# Mutating a nanobody against a PqqD family protein

The target is a PqqD family protein from Sporolactobacillus.

Target sequence: METYYIRKKDRDTVEVEDEDSLMIIDTDVSTVTRLNGTGSQCWALLKERQSSESLARSLLTEQKQVTGDNELSRLSSDIQIFLDEMVHCGLIENEG

Starting nanobody, numbered sequentially like the target: QVQLQESGGGSVQAGGSLTLSCAASGYTFSNFNMGWFRQAPGKENEGVAAISAIDGSTTYADSVKGRFTISRDNAKDTVYLRMNSLKPEDTAIYYCASIRPFEYPDLGLEYWGQGTQVTVSS

Folding the sequences together gives this model.
């Protein structure tokens, strides 16, 4: 059974785009979260409900890469770690 | 929520010393590489020092090598920059940054503090 994630509603954040990176600014604290590369692409997809596998499949398809089980598994594992960090820092939530 | 809070900045005369601290909260500090960056007036942001989450190895910009020391304390979720023999050219806003290493190299997650001013007068 897959765990699914989605962006947490947070009215106190502002997003600023710059080339390949995205800055998420929490107006309550001074800290800026910067996502770049595949991380910013994951953030865009998290407007809708996603799993680590669905994110990995979407990213490999968009990058026009050959989708093999080994490459999908490696990316999915890293995306799962990324999702866990994003839940911990309060930017996304799981169906928990 | 993630917070990186720099402290220890200020004004000092050339030849003096300062120690910067960066206290982290709201995430798993020990999993992140930590770095100090600086931006002087009219200049681009420059990496100053970094310390690895994995083995504690350190790197330094040539301009600060031998004068600055980065260290981390995972029990206190804090990274430090000890700055000795300060020069006027070290004047800058110093930023603490936290960078999550991933096996897939294109996957990026970073946290940045707001910075602390260091001013070195001649």
């Amino acid at each position: 059974m897959e765990t699914y994630y989605i962006r947490k509603k947070d009215r106190d954040t502002v997003e600023v785009e710059d080339e390949d990176s995205l800055m998420i600014i929490d107006t309550d604290v001074s800290t800026v979260t910067r996502l770049n590369g595949t991380g910013s692409q994951c953030w865009a997809l998290l407007k809708e409900r996603q799993s680590s596998e669905s994110l990995a499949r979407s990213l490999l398809t968009e990058q026009k890469q050959v989708t093999g089980d080994n490459e999908l598994s490696r990316l999915s594992s890293d995306i799962q770690i990324f999702l866990d960090e994003m839940v911990h820092c309060g930017l996304i939530e799981n169906e928990g | 929520q993630v917070q990186l809070q720099e402290s220890g900045g200020g004004s000092v005369q050339a030849g003096g010393s300062l120690t910067l601290s960066c206290a982290a909260s709201g995430y798993t500090f020990s999993n992140f590489n930590m770095g100090w960056f600086r931006q002087a007036p009219g200049k681009e942001n420059e990496g100053v020092a970094a310390i690895s989450a994995i083995d504690g190895s350190t790197t330094y910009a040539d301009s600060v090598k031998g004068r600055f020391t980065i260290s981390r304390d995972n029990a206190k979720d804090t990274v430090y920059l000890r700055m000795n023999s300060l020069k006027p050219e070290d004047t800058a806003i110093y930023y603490c940054a936290s960078i999550r290493p991933f096996e897939y190299p294109d996957l990026g997650l970073e946290y940045w503090g707001q910075g602390t001013q260091v001013t070195v007068s001649s």

All structures and binding effects described here are predicted by computation, not measured in a lab.

## Design 1: L109R

L109R is predicted to strongly destabilize the complex relative to the starting nanobody, which remains the baseline. Leu109, in the binder's CDR3, rests against the target's Leu35, Phe82 and Glu85, between a strand and a helix. With arginine, no reliable bound arrangement emerges. A long, charged side chain probably suits this largely hydrophobic spot poorly, even with Glu85 nearby.

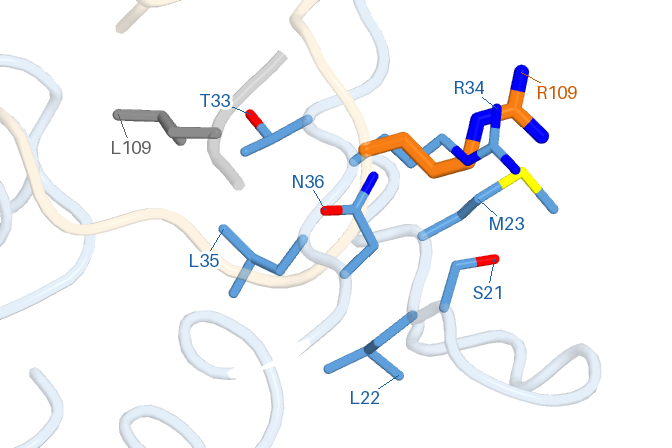
L109R overlaid on the baseline pose near target Thr33, Arg34 and Leu35, with the old side chain gray, the new one orange and target residues blue. Throughout, dashed lines are the polar contacts of just the one model drawn; a bond that most other predictions lack is treated as absent in the text.

## Design 2: F32L

F32L scores far below the baseline and is dropped. The binder's Phe32, in CDR1, lies against target Glu85, and the leucine variant cannot be placed on the target with confidence. That contact alone hardly explains so large an effect. The ring may also support the neighboring binder loops.

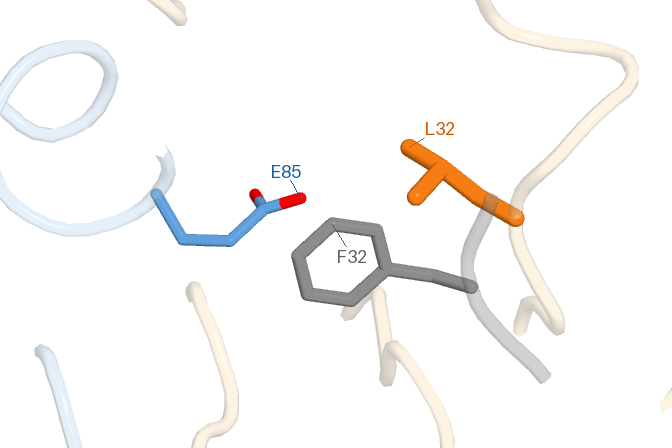
F32L beside target Glu85.

## Design 3: L107S

Swapping in serine with L107S is predicted to destabilize the complex severely, so leucine stays. CDR3's Leu107 nestles among the target's helical residues Thr38, Asp78, Ile79 and Phe82. The serine design has no dependable pose, plausibly because a small polar group leaves that pocket unfilled.

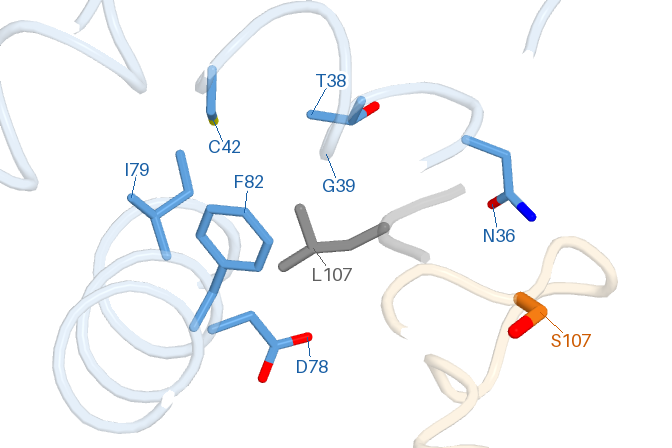
L107S overlaid on the baseline pose among target Thr38, Asp78, Ile79 and Phe82.

## Design 4: D106G

D106G scores about level with the baseline and is not adopted. Asp106 in CDR3 hydrogen-bonds to target Thr38 through both its side chain and its backbone. Glycine keeps the backbone bond, while the binder's Leu107 loses touch with target Ile79. The aspartate side chain appears dispensable here.

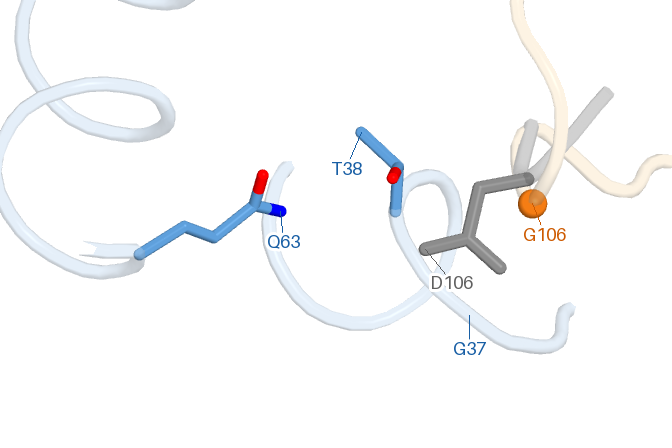
D106G next to target Gly37 and Thr38.

## Design 5: L107Y

With L107Y, the design falls far below the baseline, which stands. Leucine's fit against target Thr38, Asp78, Ile79 and Phe82 gives way to an uncertain binding mode. Since serine also fares badly, the pocket seems to need a particular size and shape, and extra bulk is no substitute.

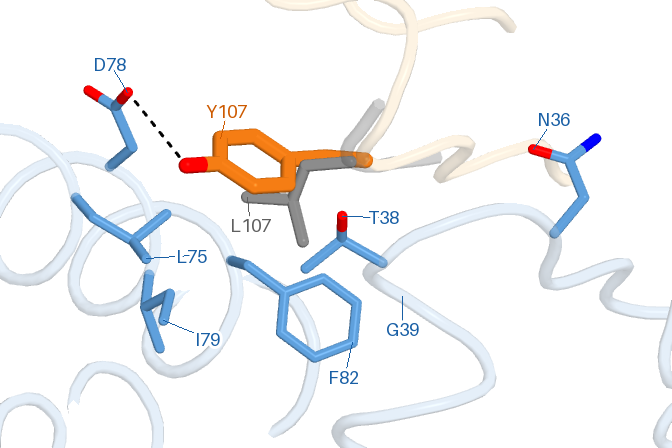
L107Y among target Thr38, Asp78, Ile79 and Phe82.

## Design 6: E110W

E110W is predicted to destabilize the complex sharply and is discarded. CDR3's Glu110 lies along Arg34 on a target strand, pairing with its backbone and forming a salt bridge. Tryptophan yields no trustworthy pose. Either the lost charge or the bulky ring could be responsible, and this mutation cannot separate them.

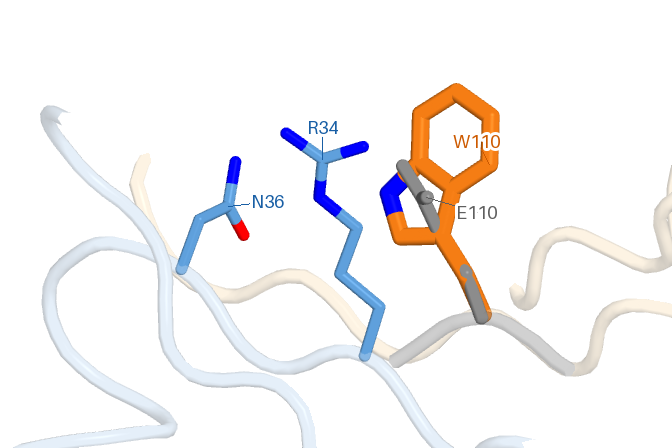
E110W near target Arg34 and Asn36.

## Design 7: G26V

G26V leaves predicted stability essentially unchanged, and glycine is retained. Gly26 in CDR1 only grazes the target's His88 and Cys89, and valine just brushes His88. The binder's Tyr27 gains contact with target Glu85 and His88, but its Gly108 loses a backbone hydrogen bond to target Asn36. These shifts may offset each other.

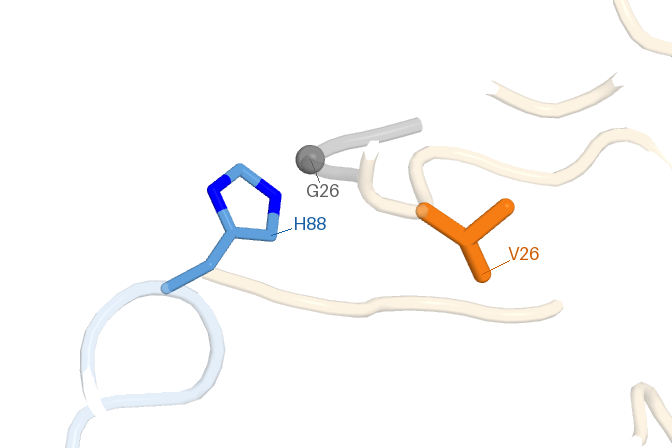
G26V near target His88, with the old binder overlaid on the new pose.

## Design 8: E103D

The shorter acid of E103D scores on a par with the baseline, which is kept. Glu103 in CDR3 forms a salt bridge with target Arg74 and a backbone hydrogen bond to target Asp78, whose negative charge sits close to its own. Aspartate loses the salt bridge but keeps both the hydrogen bond and the likely repulsion. The bridge therefore seems to contribute little.

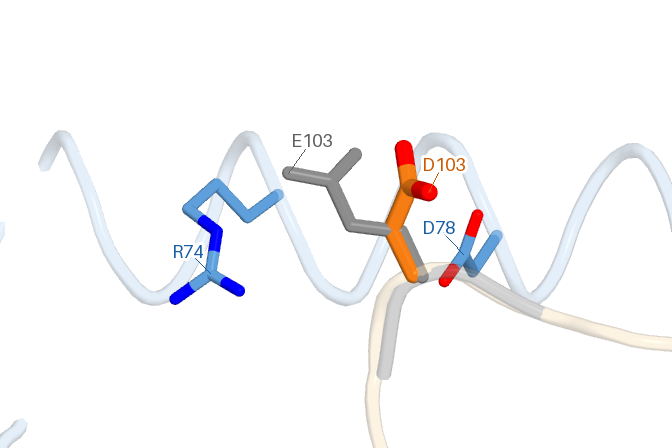
E103D beside target Arg74 and Asp78.

## Design 9: E110Q

E110Q makes no appreciable difference to predicted stability and is not carried forward. Glutamine preserves the backbone pairing with target Arg34 while giving up the salt bridge and side-chain packing. This suggests that tryptophan's trouble is its bulk or shape, since the charge can go at no clear cost.

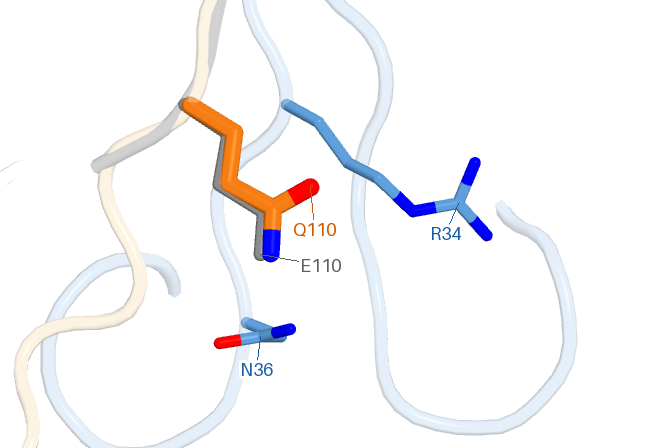
E110Q near target Arg34 and Asn36.

## Design 10: Y111Q

Y111Q scores below the baseline and is set aside. Tyr111, at the end of CDR3, spans the target's strand residue Thr33 and helix residue Cys89, whereas glutamine touches only Cys89. The binder's Val2 picks up contacts with target His88, but backbone hydrogen bonds from binder Leu4 to target Thr31 and from binder Gly108 to target Asn36 disappear. A ring may help hold the nanobody against the strand.

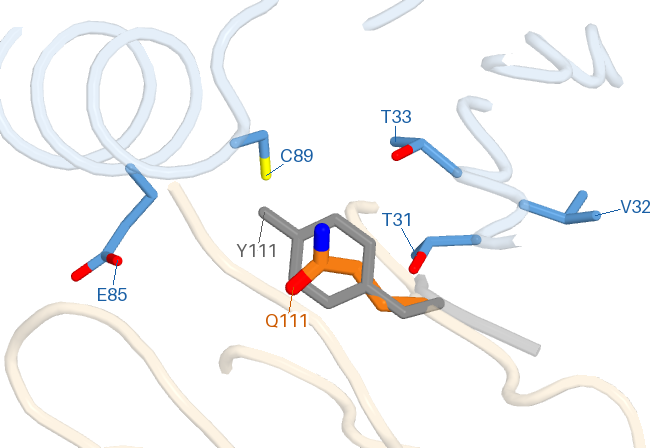
Y111Q between target Thr33 and Cys89.

## Design 11: Y111H

Y111H is predicted to stabilize the complex and becomes the new baseline. Histidine keeps tyrosine's packing against target Thr33 and Cys89 and adds a hydrogen bond to Thr33. Further hydrogen bonds appear from the binder's Val2 backbone, Thr28 and Asn31 to the target's Thr31, His88 and Glu85, respectively. A compact polar ring seems to offer both the flat surface that glutamine lacks and a well-placed bonding group.

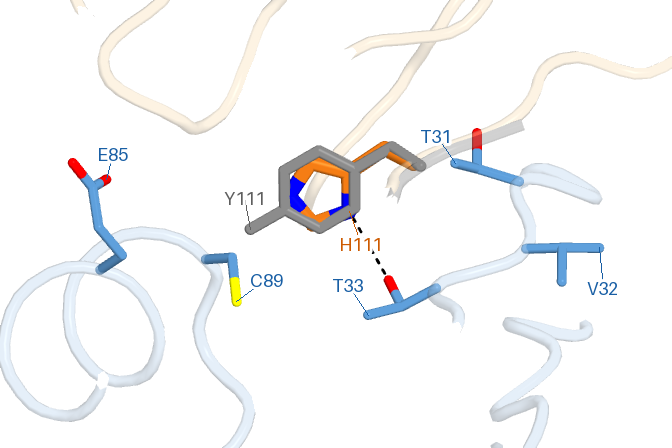
Y111H between target Thr33 and Cys89.

## Design 12: F102N

Against the Y111H baseline, F102N is predicted to destabilize the complex, so phenylalanine stays. Phe102 in CDR3 covers Asp78, Ile81 and Phe82 on a target helix, while asparagine makes no lasting contact. Nearby contacts shuffle too: the binder's Arg100 gains packing with target Phe82 but loses it with Glu85, and binder Glu103 loses its backbone bond to Asp78. A small amide probably cannot cover this hydrophobic patch.

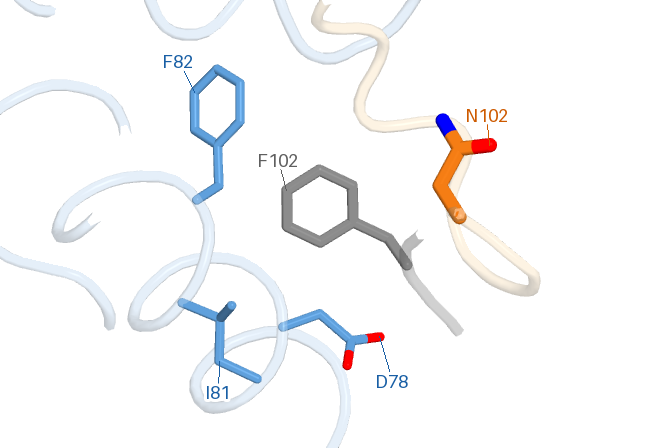
F102N facing target Asp78, Ile81 and Phe82.

## Design 13: D106P

D106P scores below the baseline and is rejected. Proline keeps a backbone-to-backbone hydrogen bond with target Thr38 but loses aspartate's other bonding and packing there. Glycine was tolerated in the starting design, so side-chain loss is an unlikely full explanation. Proline's rigid ring and missing backbone NH may suit this part of the loop poorly.

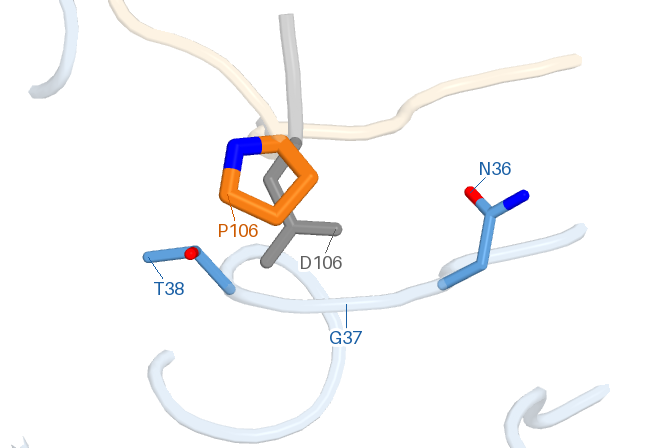
D106P next to target Asn36, Gly37 and Thr38.

## Design 14: P105V

The neighboring mutation P105V scores above the baseline and is carried forward with Y111H. Pro105 in CDR3 has no persistent contact with the target. Valine leans on target Leu75 and Asp78 and forms a backbone hydrogen bond to Asp78. The binder's Tyr104 and Leu107 also gain contact with target Arg74 and Gly39, respectively, though binder Asp106 loses a backbone bond to Thr38. Replacing proline frees a backbone NH, which probably helps alongside the new hydrophobic contact.

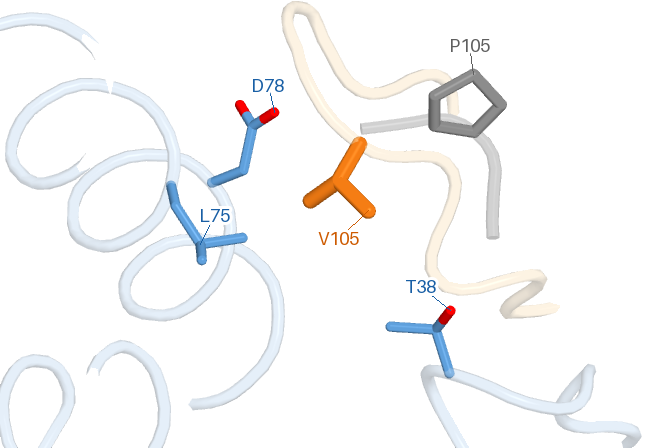
P105V near target Thr38, Leu75 and Asp78, with the old binder overlaid on the new pose.

## Design 15: L107Q

L107Q is predicted to destabilize the Y111H/P105V complex greatly and goes no further. Here Leu107 sits against target Thr38, Gly39, Asp78, Ile79 and Phe82, with a backbone hydrogen bond to Gly39. Glutamine leaves the pose unresolved. It is fairly close to leucine in size, so the pocket seems to care about nonpolar character as well as fit.

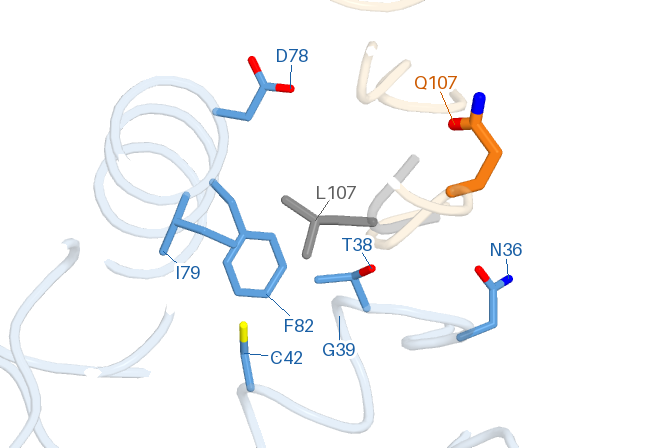
L107Q among target Thr38, Gly39, Asp78, Ile79 and Phe82.

## Design 16: G26R

G26R comes in below the baseline, and glycine is kept. Like valine, arginine only skims target His88. The binder's Thr28 gains a hydrogen bond to target Glu85, but Asn31 loses its own, and binder Val2 loses its bond and packing with target Thr31. Position 26's own contacts do not explain the drop, so the larger, charged residue may act by disturbing CDR1 and the nearby N-terminus.

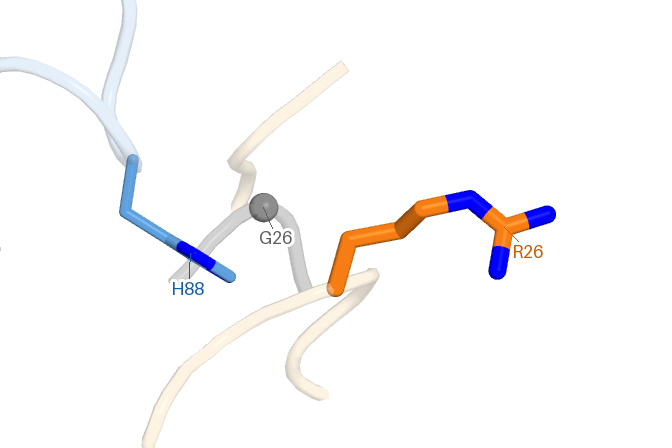
G26R near target His88.

## Design 17: Y104H

Y104H scores roughly even with the baseline, so tyrosine remains. Tyr104 in CDR3 lies against target Glu71, Arg74 and Leu75 and hydrogen-bonds to Glu71. Histidine keeps only the Arg74 contact and the backbone hydrogen bond to target Asp78, and binder Leu107 loses its backbone bond to Gly39. Tyrosine's extra reach apparently adds little.

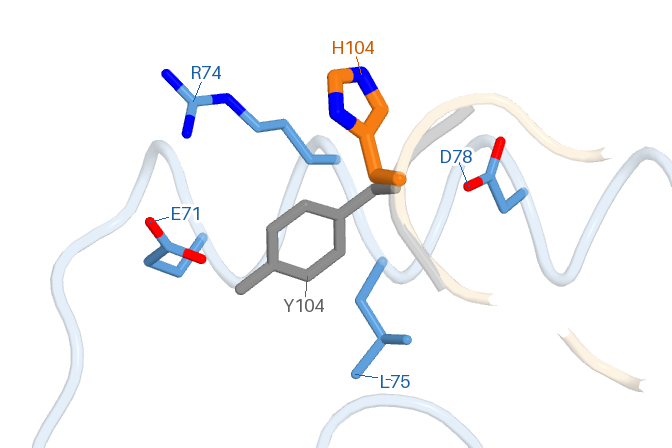
Y104H near target Glu71, Arg74, Leu75 and Asp78.

## Design 18: E103Q

E103Q is predicted to stabilize the complex and joins Y111H and P105V in the baseline. By this stage Glu103 no longer forms a salt bridge with target Arg74, and glutamine keeps the same backbone hydrogen bond to Asp78. Binder Val105 loses its packing with Asp78, and Leu107 its backbone bond to Gly39, so the contacts do not explain the gain. Removing a negative charge near Asp78 is a plausible reason, consistent with aspartate bringing no benefit earlier.

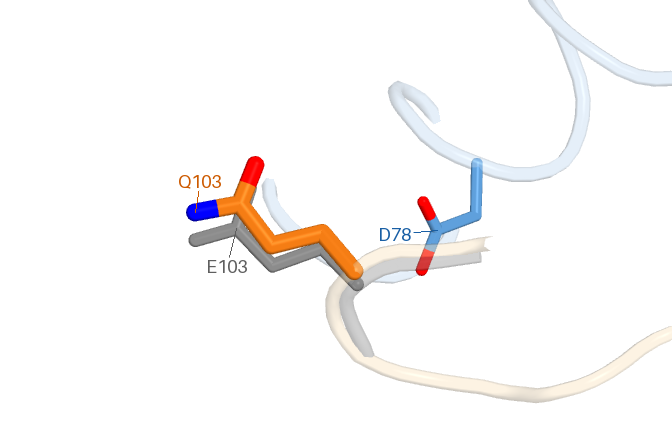
E103Q beside target Asp78.

## Design 19: L107Y

Tested on this newer baseline, L107Y scores far below it and is not kept. Tyrosine retains leucine's backbone bond to target Asn36 and its contacts with Thr38, Gly39, Asp78 and Phe82. It also reaches Cys42 and Ile79 and hydrogen-bonds to Asp78 and the Ile79 backbone. However, the binder's Phe102, Val105 and Leu109 lose contact with target Asp78, Leu75 and Glu85, respectively. The large ring may pry the surrounding loop out of place, so more contacts at one residue need not mean a better interface.

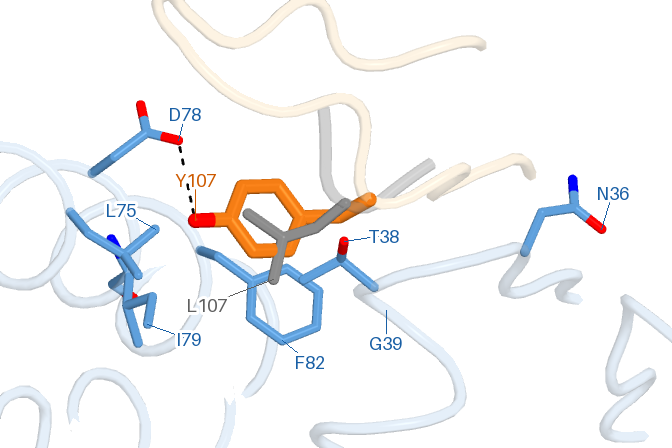
L107Y among target Asn36, Thr38, Gly39, Asp78, Ile79 and Phe82.

## The resulting nanobody

The best design combines E103Q, P105V and Y111H. It scores far above the starting nanobody, and its interface is predicted with confidence.

Final sequence: QVQLQESGGGSVQAGGSLTLSCAASGYTFSNFNMGWFRQAPGKENEGVAAISAIDGSTTYADSVKGRFTISRDNAKDTVYLRMNSLKPEDTAIYYCASIRPFQYVDLGLEHWGQGTQVTVSS

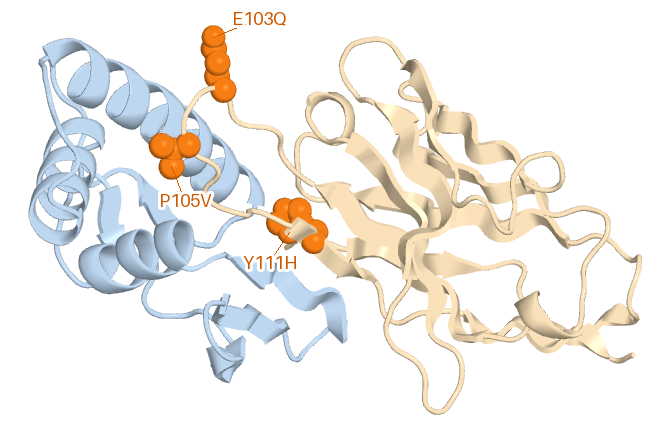
The whole final complex, with the target pale blue, the binder pale orange and the side chains that differ from the start as orange spheres.

## What this target wants from a binder

The predictions favor a hydrophobic CDR3 core against the target's helices and adjoining strand. Keep the binder's Leu107 in the pocket around target Thr38, Gly39, Asp78 and Phe82, Leu109 against Leu35 and Phe82, and Phe102 over Ile81 and Phe82. In CDR1, phenylalanine is preferred to leucine at position 32, beside target Glu85.

Around that core, the models favor backbone hydrogen bonding. Binder residues 103 to 105 engage target Asp78, with neutral glutamine preferred at 103 and valine at 105, next to Leu75. Binder Glu110 and Trp112 pair with the backbone of target Arg34 and Val32, and histidine at 111 supplies both a ring and a hydrogen bond for Thr33. The salt bridges to target Arg34 and Arg74 look optional, as do the binder's Asp106 side chain and the full reach of Tyr104.

The predictions argue against polar or charged replacements in the core, tyrosine at binder position 107, tryptophan at 110, glutamine at 111, proline at 105 or 106, and arginine at 26.